User: The target is a TfoX family protein from Cystobacterineae.

Target sequence: MPRMDSLVEYTLELLEPLGRIQARSMFGGWGLMFGGRMFGIILGGQLYLKVDDVTRPAFAAEGCRPFSYESKGKTYVMNYWTPPVDAEDDGRMLLPWARRAVEAAARTAVKKAAAKKAPAVKKAPTAKKAPAAKKAPAAKKAPAKKAAAKKAAPKPKSKPRLKPS

Starting minibinder: SHDERIISRVFEQAVIGGVSDKTIERLKREFASYTKDADKFVFRLSVMEKYLDDKNVAAILLN

Co-folded model of the target and the binder:
């Protein structure tokens, strides 16, 4: 039994306030769905959250790292990034990052729909790069750190390895 | 099996999304070359990201 089943359950517990999340297994990994869109994956004991051009600076600023995978000499780098380390076991800190991922998935879906209409081989429809023109997310200050100075919310049971697989 | 149905749906949704037959054949050959589950997971994720919109992905994973 892969450890990912335990991490999936734990992640769903931490993210309960987000609402209806559907976890779907696929080839030893998991996709996390919200509103009909995948906003996260769990593979190899690690959660990754969907990132786009709008949210990437916030993730990078916290030292988050993109999913990177190598097989047969080919490297896959995907737009799914680790959450901040201090958020991995604290649902109150994790939730804002998960919301950013849901928003990034929704924005990505809109871009894909526009690009599908014109395959965009000559000009990406959003050729105006870095167009996150929508400054909607002043997401620099992830308020996740306002933990009222307690050590922590130890309640998240920071022992996801309790179920060794 | 569940995983075989998932990959079959990925290719079905790619056809519905307008991916050419030549590209579908190439993707099927590439998938058949993978034996580890992590390779298959990552390949499927990359296909969904590159070729499918959210309705296609939902049809694969939620139905």
């Amino acid at each position: 039994m892969p450890r990912m089943d335990s991490l999936v359950e734990y992640t769903l517990e931490l993210l309960e306030p987000l609402g209806r999340i559907q976890a779907r297994s696929m080839f030893g990994g998991w996709g996390l769905m919200f509103g009909g869109r995948m906003f996260g994956i769990i593979l190899g004991g690690q959660l990754y959250l969907k990132v786009d051009d709008v949210t990437r600076p916030a993730f990078a600023a916290e030292g988050c790292r993109p999913f990177s995978y190598e097989s047969k000499g080919k490297t896959y780098v995907m737009n799914y990034w680790t959450p901040p380390v201090d958020a991995e076991d604290d649902g109150r800190m994790l939730l804002p990052w998960a919301r950013r991922a849901v928003e990034a998935a929704a924005r990505t879906a809109v871009k894909k729909a526009a690009a599908k209409k014109a395959p965009a081989v000559k000009k990406a429809p959003t050729a105006k790069k870095a167009p996150a023109a929508k400054k909607a997310p002043a997401a620099k200050k992830a308020p996740a750190k306002k933990a009222a100075a307690k050590k922590a919310a130890p309640k998240p049971k920071s022992k996801p390895r309790l179920k060794p697989s | 099996s569940h995983d075989e149905r998932i990959i079959s749906r990925v290719f079905e949704q790619a056809v519905i999304g307008g991916v050419s037959d030549k590209t579908i054949e190439r993707l099927k050959r590439e998938f058949a070359s993978y034996t580890k589950d992590a390779d298959k997971f990552v390949f499927r994720l990359s296909v969904m990201e590159k070729y499918l919109d959210d309705k296609n992905v939902a049809a694969i994973l939620l139905n």

Advisor: Every structure and every shift in binding described here is a computed prediction, unconfirmed by measurement.

User: How does the binder change p.Glu49Phe fare?

Advisor: Computed binding goes down sharply from the starting design. Glu49, in the binder's third helix, forms a salt bridge with target Lys50 and a backbone hydrogen bond to target Lys112. Phenylalanine yields no reliable complex, perhaps because a bulky, uncharged ring suits these lysines poorly.

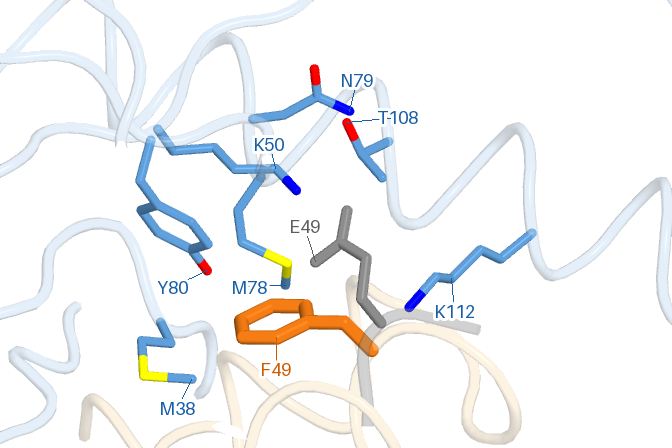
p.Glu49Phe overlaid on the earlier pose, with the old side chain gray, the new one orange and target residues, including Lys50 and Lys112, blue. These views use one predicted model apiece and draw its polar contacts as dashes; the description keeps to bonds found in a majority of the models.

User: What about p.Leu45Phe?

Advisor: It is inferior by the score. Leu45, also in helix 3, rests against target Ile41, Met78 and Tyr80. The ring trades Tyr80 for target Met38, and binder Ser46 loses target Met78. The site may prefer leucine's shape to a rigid ring.

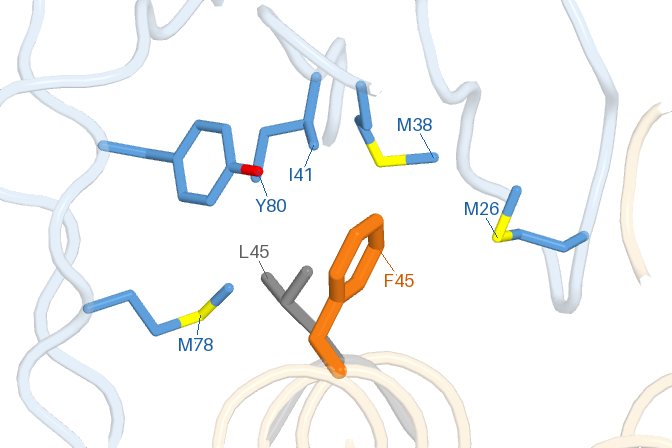
p.Leu45Phe with target Met38, Ile41, Met78 and Tyr80.

User: And p.Lys40Tyr?

Advisor: The calculation strongly disfavors it. Lys40 in helix 3 lies against target Phe27, probably using the hydrocarbon part of its flexible side chain. With tyrosine, the binder cannot be placed with confidence.

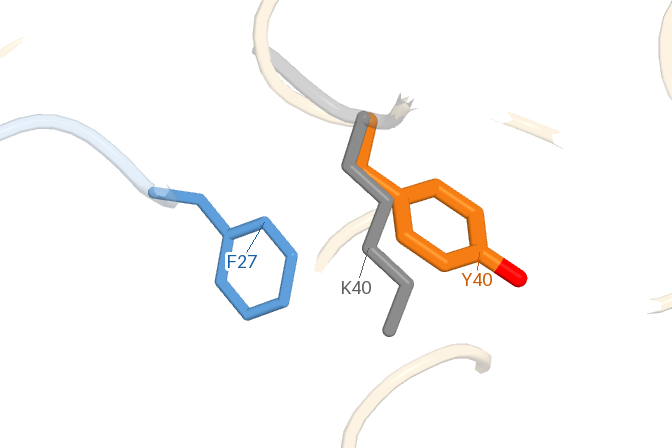
p.Lys40Tyr beside target Phe27.

User: What does p.Phe41Ile do?

Advisor: It is predicted to weaken binding greatly. Phe41 reaches from helix 3 into a nonpolar patch formed by target Met26, Gly29, Ile41 and Leu43. Isoleucine gives no dependable pose, and is plausibly too short to fill that space.

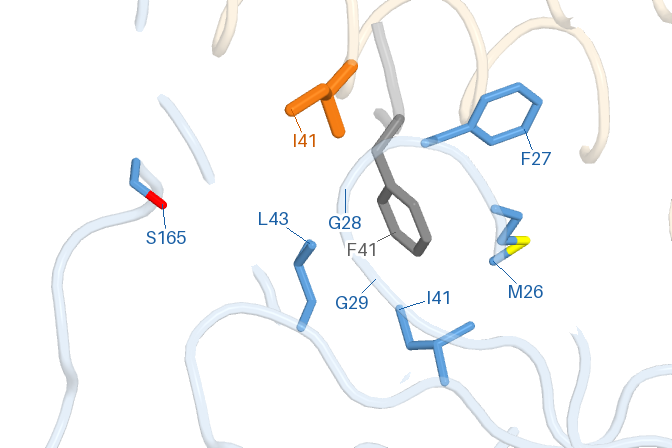
p.Phe41Ile among target Met26, Gly29, Ile41 and Leu43.

User: How about p.Lys40Phe?

Advisor: This candidate is far inferior by the score. Lysine's contact with target Phe27 gives way to an uncertain placement. Since tyrosine behaves likewise, the likely problem is ring bulk or lost charge rather than the hydroxyl.

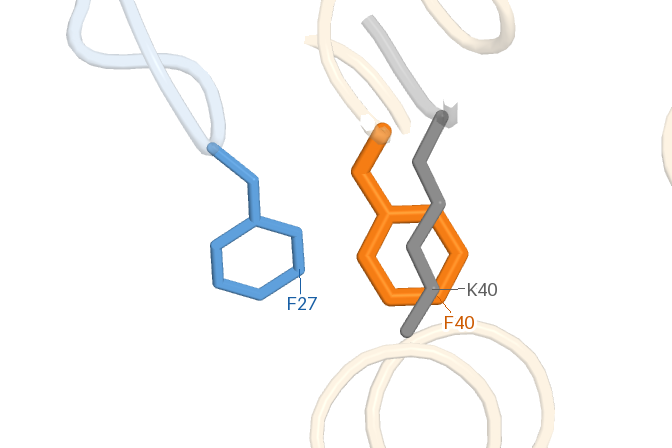
p.Lys40Phe beside target Phe27.

User: What happens with p.Leu52Tyr?

Advisor: Computed binding goes down. This binder loop position keeps its backbone hydrogen bond to target Lys112, but binder Met48 loses its own, and binder Ser46 parts from target Met78. The larger side chain may shift the adjoining helix.

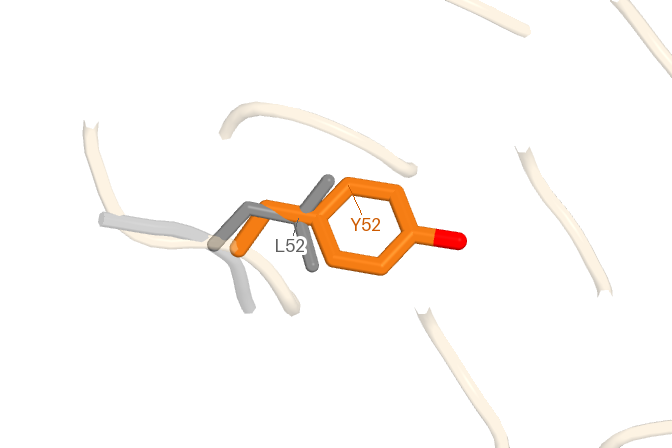
p.Leu52Tyr, with no target residue near enough to be drawn.

User: And p.Phe41Met?

Advisor: It is heavily disfavored by the calculation, and no credible complex emerges. Methionine is nonpolar and flexible, but apparently cannot replace the flat ring against target Met26, Gly29, Ile41 and Leu43.

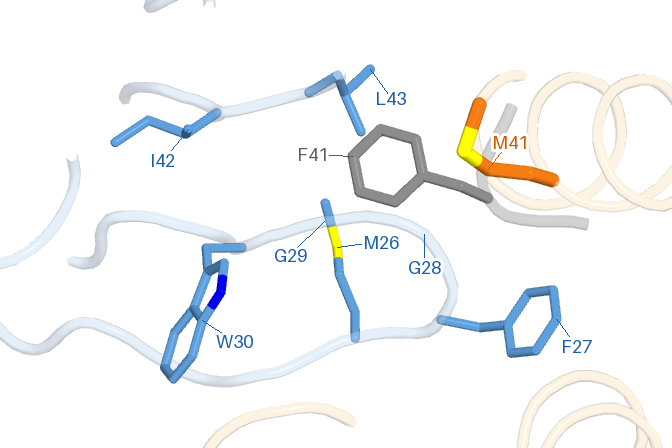
p.Phe41Met with target Met26, Gly29, Trp30 and Leu43.

User: How does p.Leu45Pro compare?

Advisor: Computed binding falls steeply, and the pose becomes uncertain. Proline removes the side chain that meets target Ile41, Met78 and Tyr80. It also lacks the backbone amide hydrogen that helices rely on, so it probably distorts helix 3.

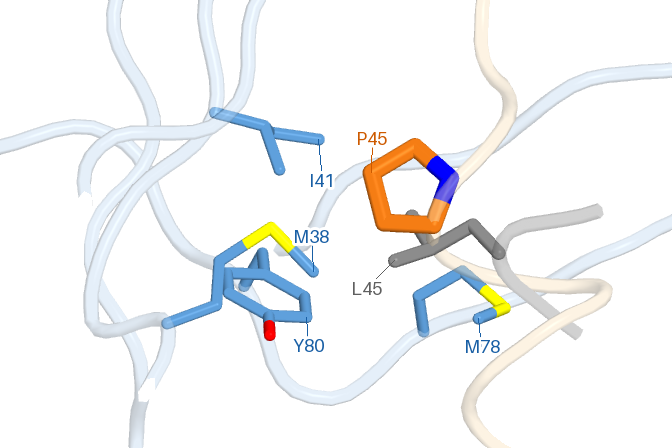
p.Leu45Pro overlaid on the earlier pose, near target Ile41, Met78 and Tyr80.

User: What about p.Asp39Leu?

Advisor: It is much inferior by the score. Asp39, early in helix 3, hydrogen-bonds to target Tyr69 and Ser71 and leans against that tyrosine. Leucine's side chain cannot accept hydrogen bonds, which may explain why no reliable pose remains.

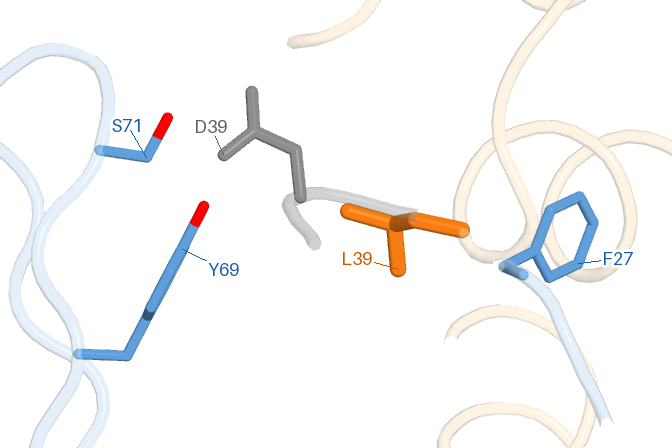
p.Asp39Leu overlaid on the earlier pose, near target Tyr69 and Ser71.

User: And p.Asp39Tyr?

Advisor: This too is predicted to weaken binding greatly, with no trustworthy placement. Tyrosine can form hydrogen bonds, but its hydroxyl sits much farther out. Both replacements suggest that target Tyr69 and Ser71 suit a short carboxylate.

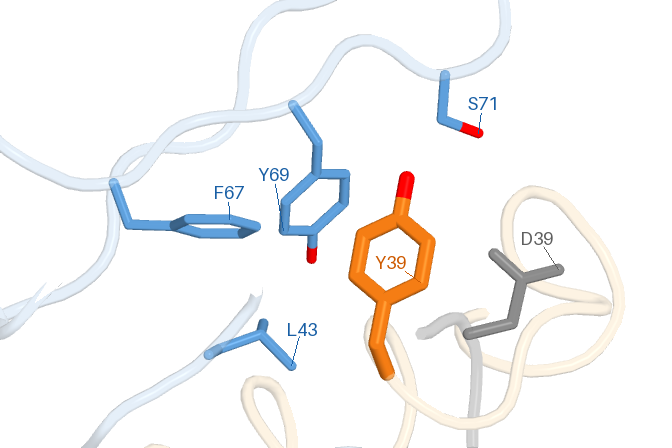
p.Asp39Tyr with target Phe67, Tyr69 and Ser71.

User: What does p.Ala38Trp do?

Advisor: The calculation disfavors it. Ala38 in helix 3 touches target Tyr69, and tryptophan adds target Leu43, Gly44 and Phe67, while binder Leu61 gains target Met26. However, binder Asp39 loses its backbone hydrogen bond to target Tyr69, and binder Ile7 and Leu45 lose target Phe27 and Tyr80, respectively. Accommodating the large ring seems to cost more than it gains.

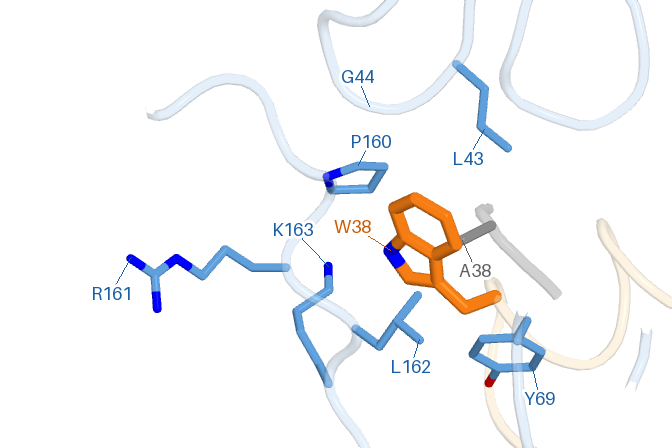
p.Ala38Trp with target Leu43, Gly44 and Tyr69.

User: How about p.Phe41Gly?

Advisor: Computed binding goes far down, leaving no convincing complex. Glycine offers no side chain to the patch around target Ile41 and Leu43, and may also loosen the helix.

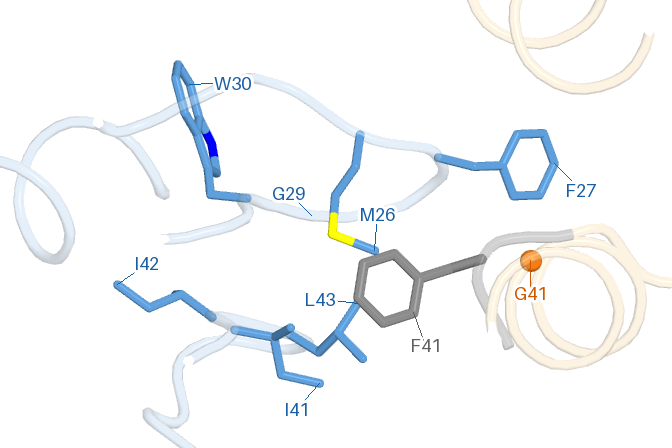
p.Phe41Gly with target Met26, Gly29, Ile41 and Leu43.

User: And p.Phe41Leu?

Advisor: It is far inferior by the score, again without a dependable pose. Together with isoleucine, methionine and glycine, leucine suggests that the patch around target Met26 and Leu43 needs phenylalanine's size and flatness. The starting sequence remains the best design so far.

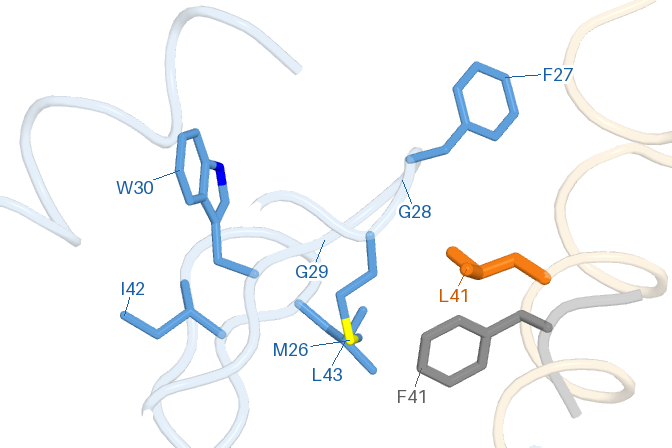
p.Phe41Leu with target Met26, Gly29, Trp30 and Leu43.

User: What happens with p.Ser46Arg?

Advisor: Computed binding goes up sharply, and this becomes the best design so far. Like serine, arginine at this helix 3 position contacts target Tyr76 and Met78. Meanwhile, binder Glu30 loses its salt bridge to target Lys74, and binder Tyr34 its hydrogen bond to target Tyr76. The longer side chain may cover the ring and methionine better, but the contacts alone do not explain the gain.

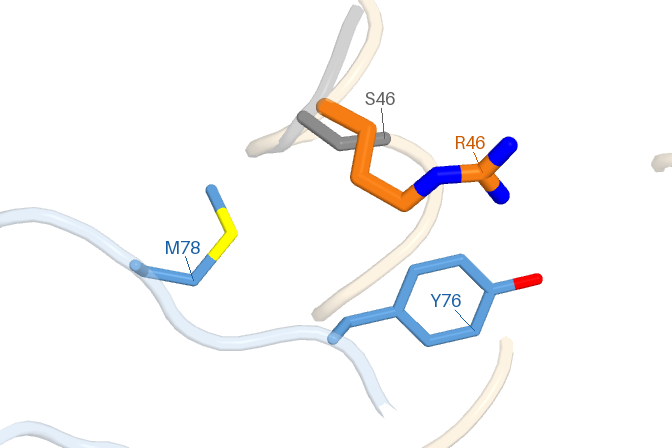
p.Ser46Arg beside target Tyr76 and Met78.

User: What does adding p.Arg44Val do?

Advisor: It is strongly favored by the calculation and is carried forward with Arg46. Arg44 in helix 3 touches target Met26, whereas valine meets target Phe27. Binder Ile6 now reaches target Met26, and binder Val57 reaches target Met33. A compact, uncharged side chain plausibly lets these nonpolar surfaces settle together.

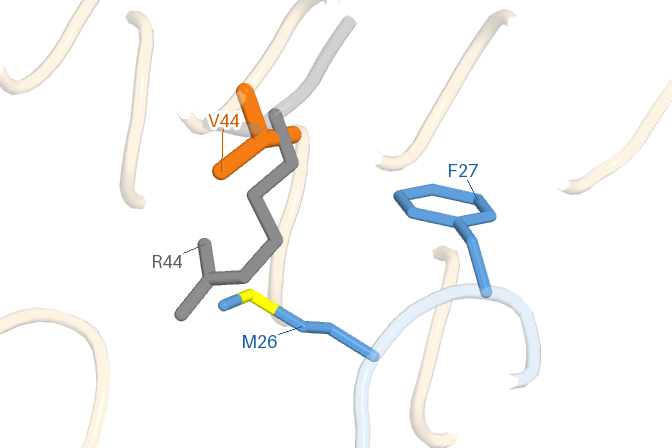
p.Arg44Val beside target Met26 and Phe27.

User: And p.Ala38Ile on that background?

Advisor: It is about level by the score with the best design so far, so alanine stays. Isoleucine keeps target Tyr69 and adds target Leu43, but binder Ser33 loses its backbone hydrogen bond to target Lys72, and binder Phe41 loses a contact it has by now made with target Trp30. These effects may cancel.

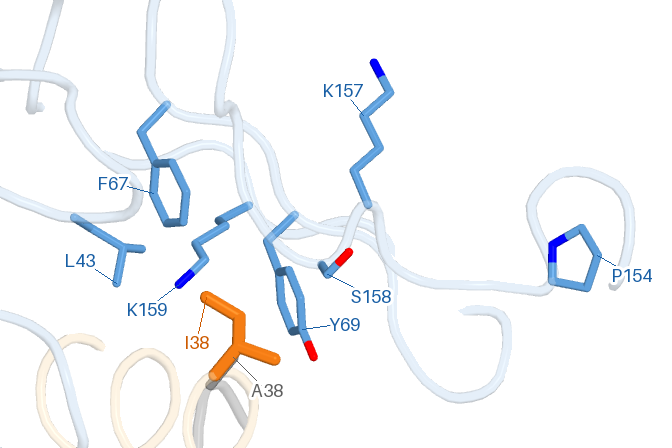
p.Ala38Ile with target Leu43, Phe67 and Tyr69.

User: How does p.Phe31Tyr fare?

Advisor: Computed binding is essentially unchanged, and the change is not kept. Either ring at this helix 2 position meets target Phe27, although with tyrosine binder Ile7 no longer does. The hydroxyl shows no new partner.

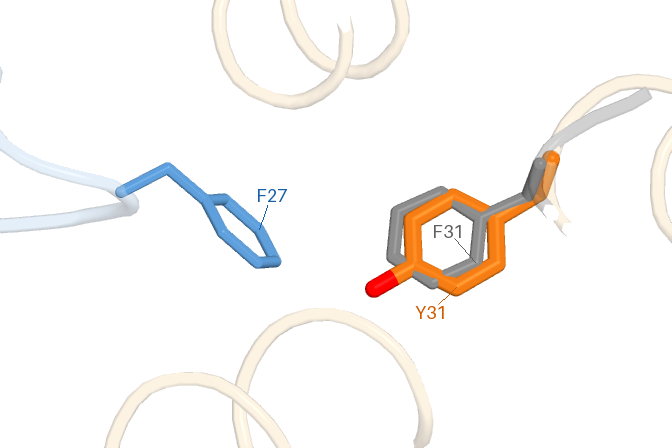
p.Phe31Tyr beside target Phe27.

User: What about p.Val44Pro?

Advisor: It is predicted to weaken binding severely. Valine rests on target Phe27, while proline leaves no reliable complex. As at binder position 45, disruption of helix 3 is a likely cause.

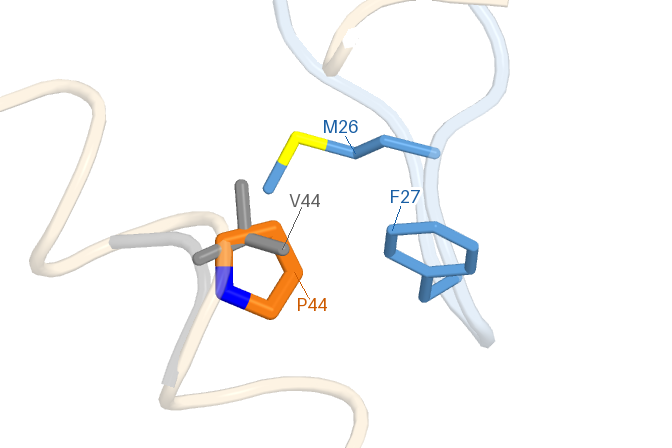
p.Val44Pro beside target Met26 and Phe27.

User: Which candidate is best overall?

Advisor: The one carrying p.Arg44Val + p.Ser46Arg is far superior to the start by the score, and its interface is confidently predicted.

Its sequence: SHDERIISRVFEQAVIGGVSDKTIERLKREFASYTKDADKFVFVLRVMEKYLDDKNVAAILLN

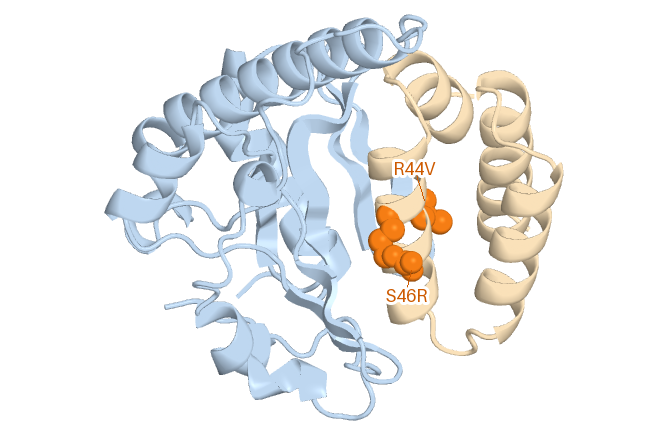
The whole complex, with the target pale blue, the binder pale orange and the side chains of p.Arg44Val + p.Ser46Arg as orange spheres.

User: What does this target want from a binder?

Advisor: The predictions favor an intact third helix at the center of the interface. On it, they favor Phe41's ring against the target's nonpolar patch, Asp39's short carboxylate by target Tyr69 and Ser71, compact Val44 on target Phe27, aliphatic Leu45 on target Ile41, and long Arg46 across target Tyr76 and Met78. Binder Lys40 and Glu49 are preferred to the aromatic replacements tried, although Glu49's salt bridge is absent from the final model.

The binder tolerates isoleucine at 38 and tyrosine at 31 without predicted gain. The calculations argue against proline at 44 or 45, nonaromatic substitutes at 41, leucine or tyrosine at 39, and new aromatic bulk at 38, 40, 45, 49 or 52, even where it adds contacts.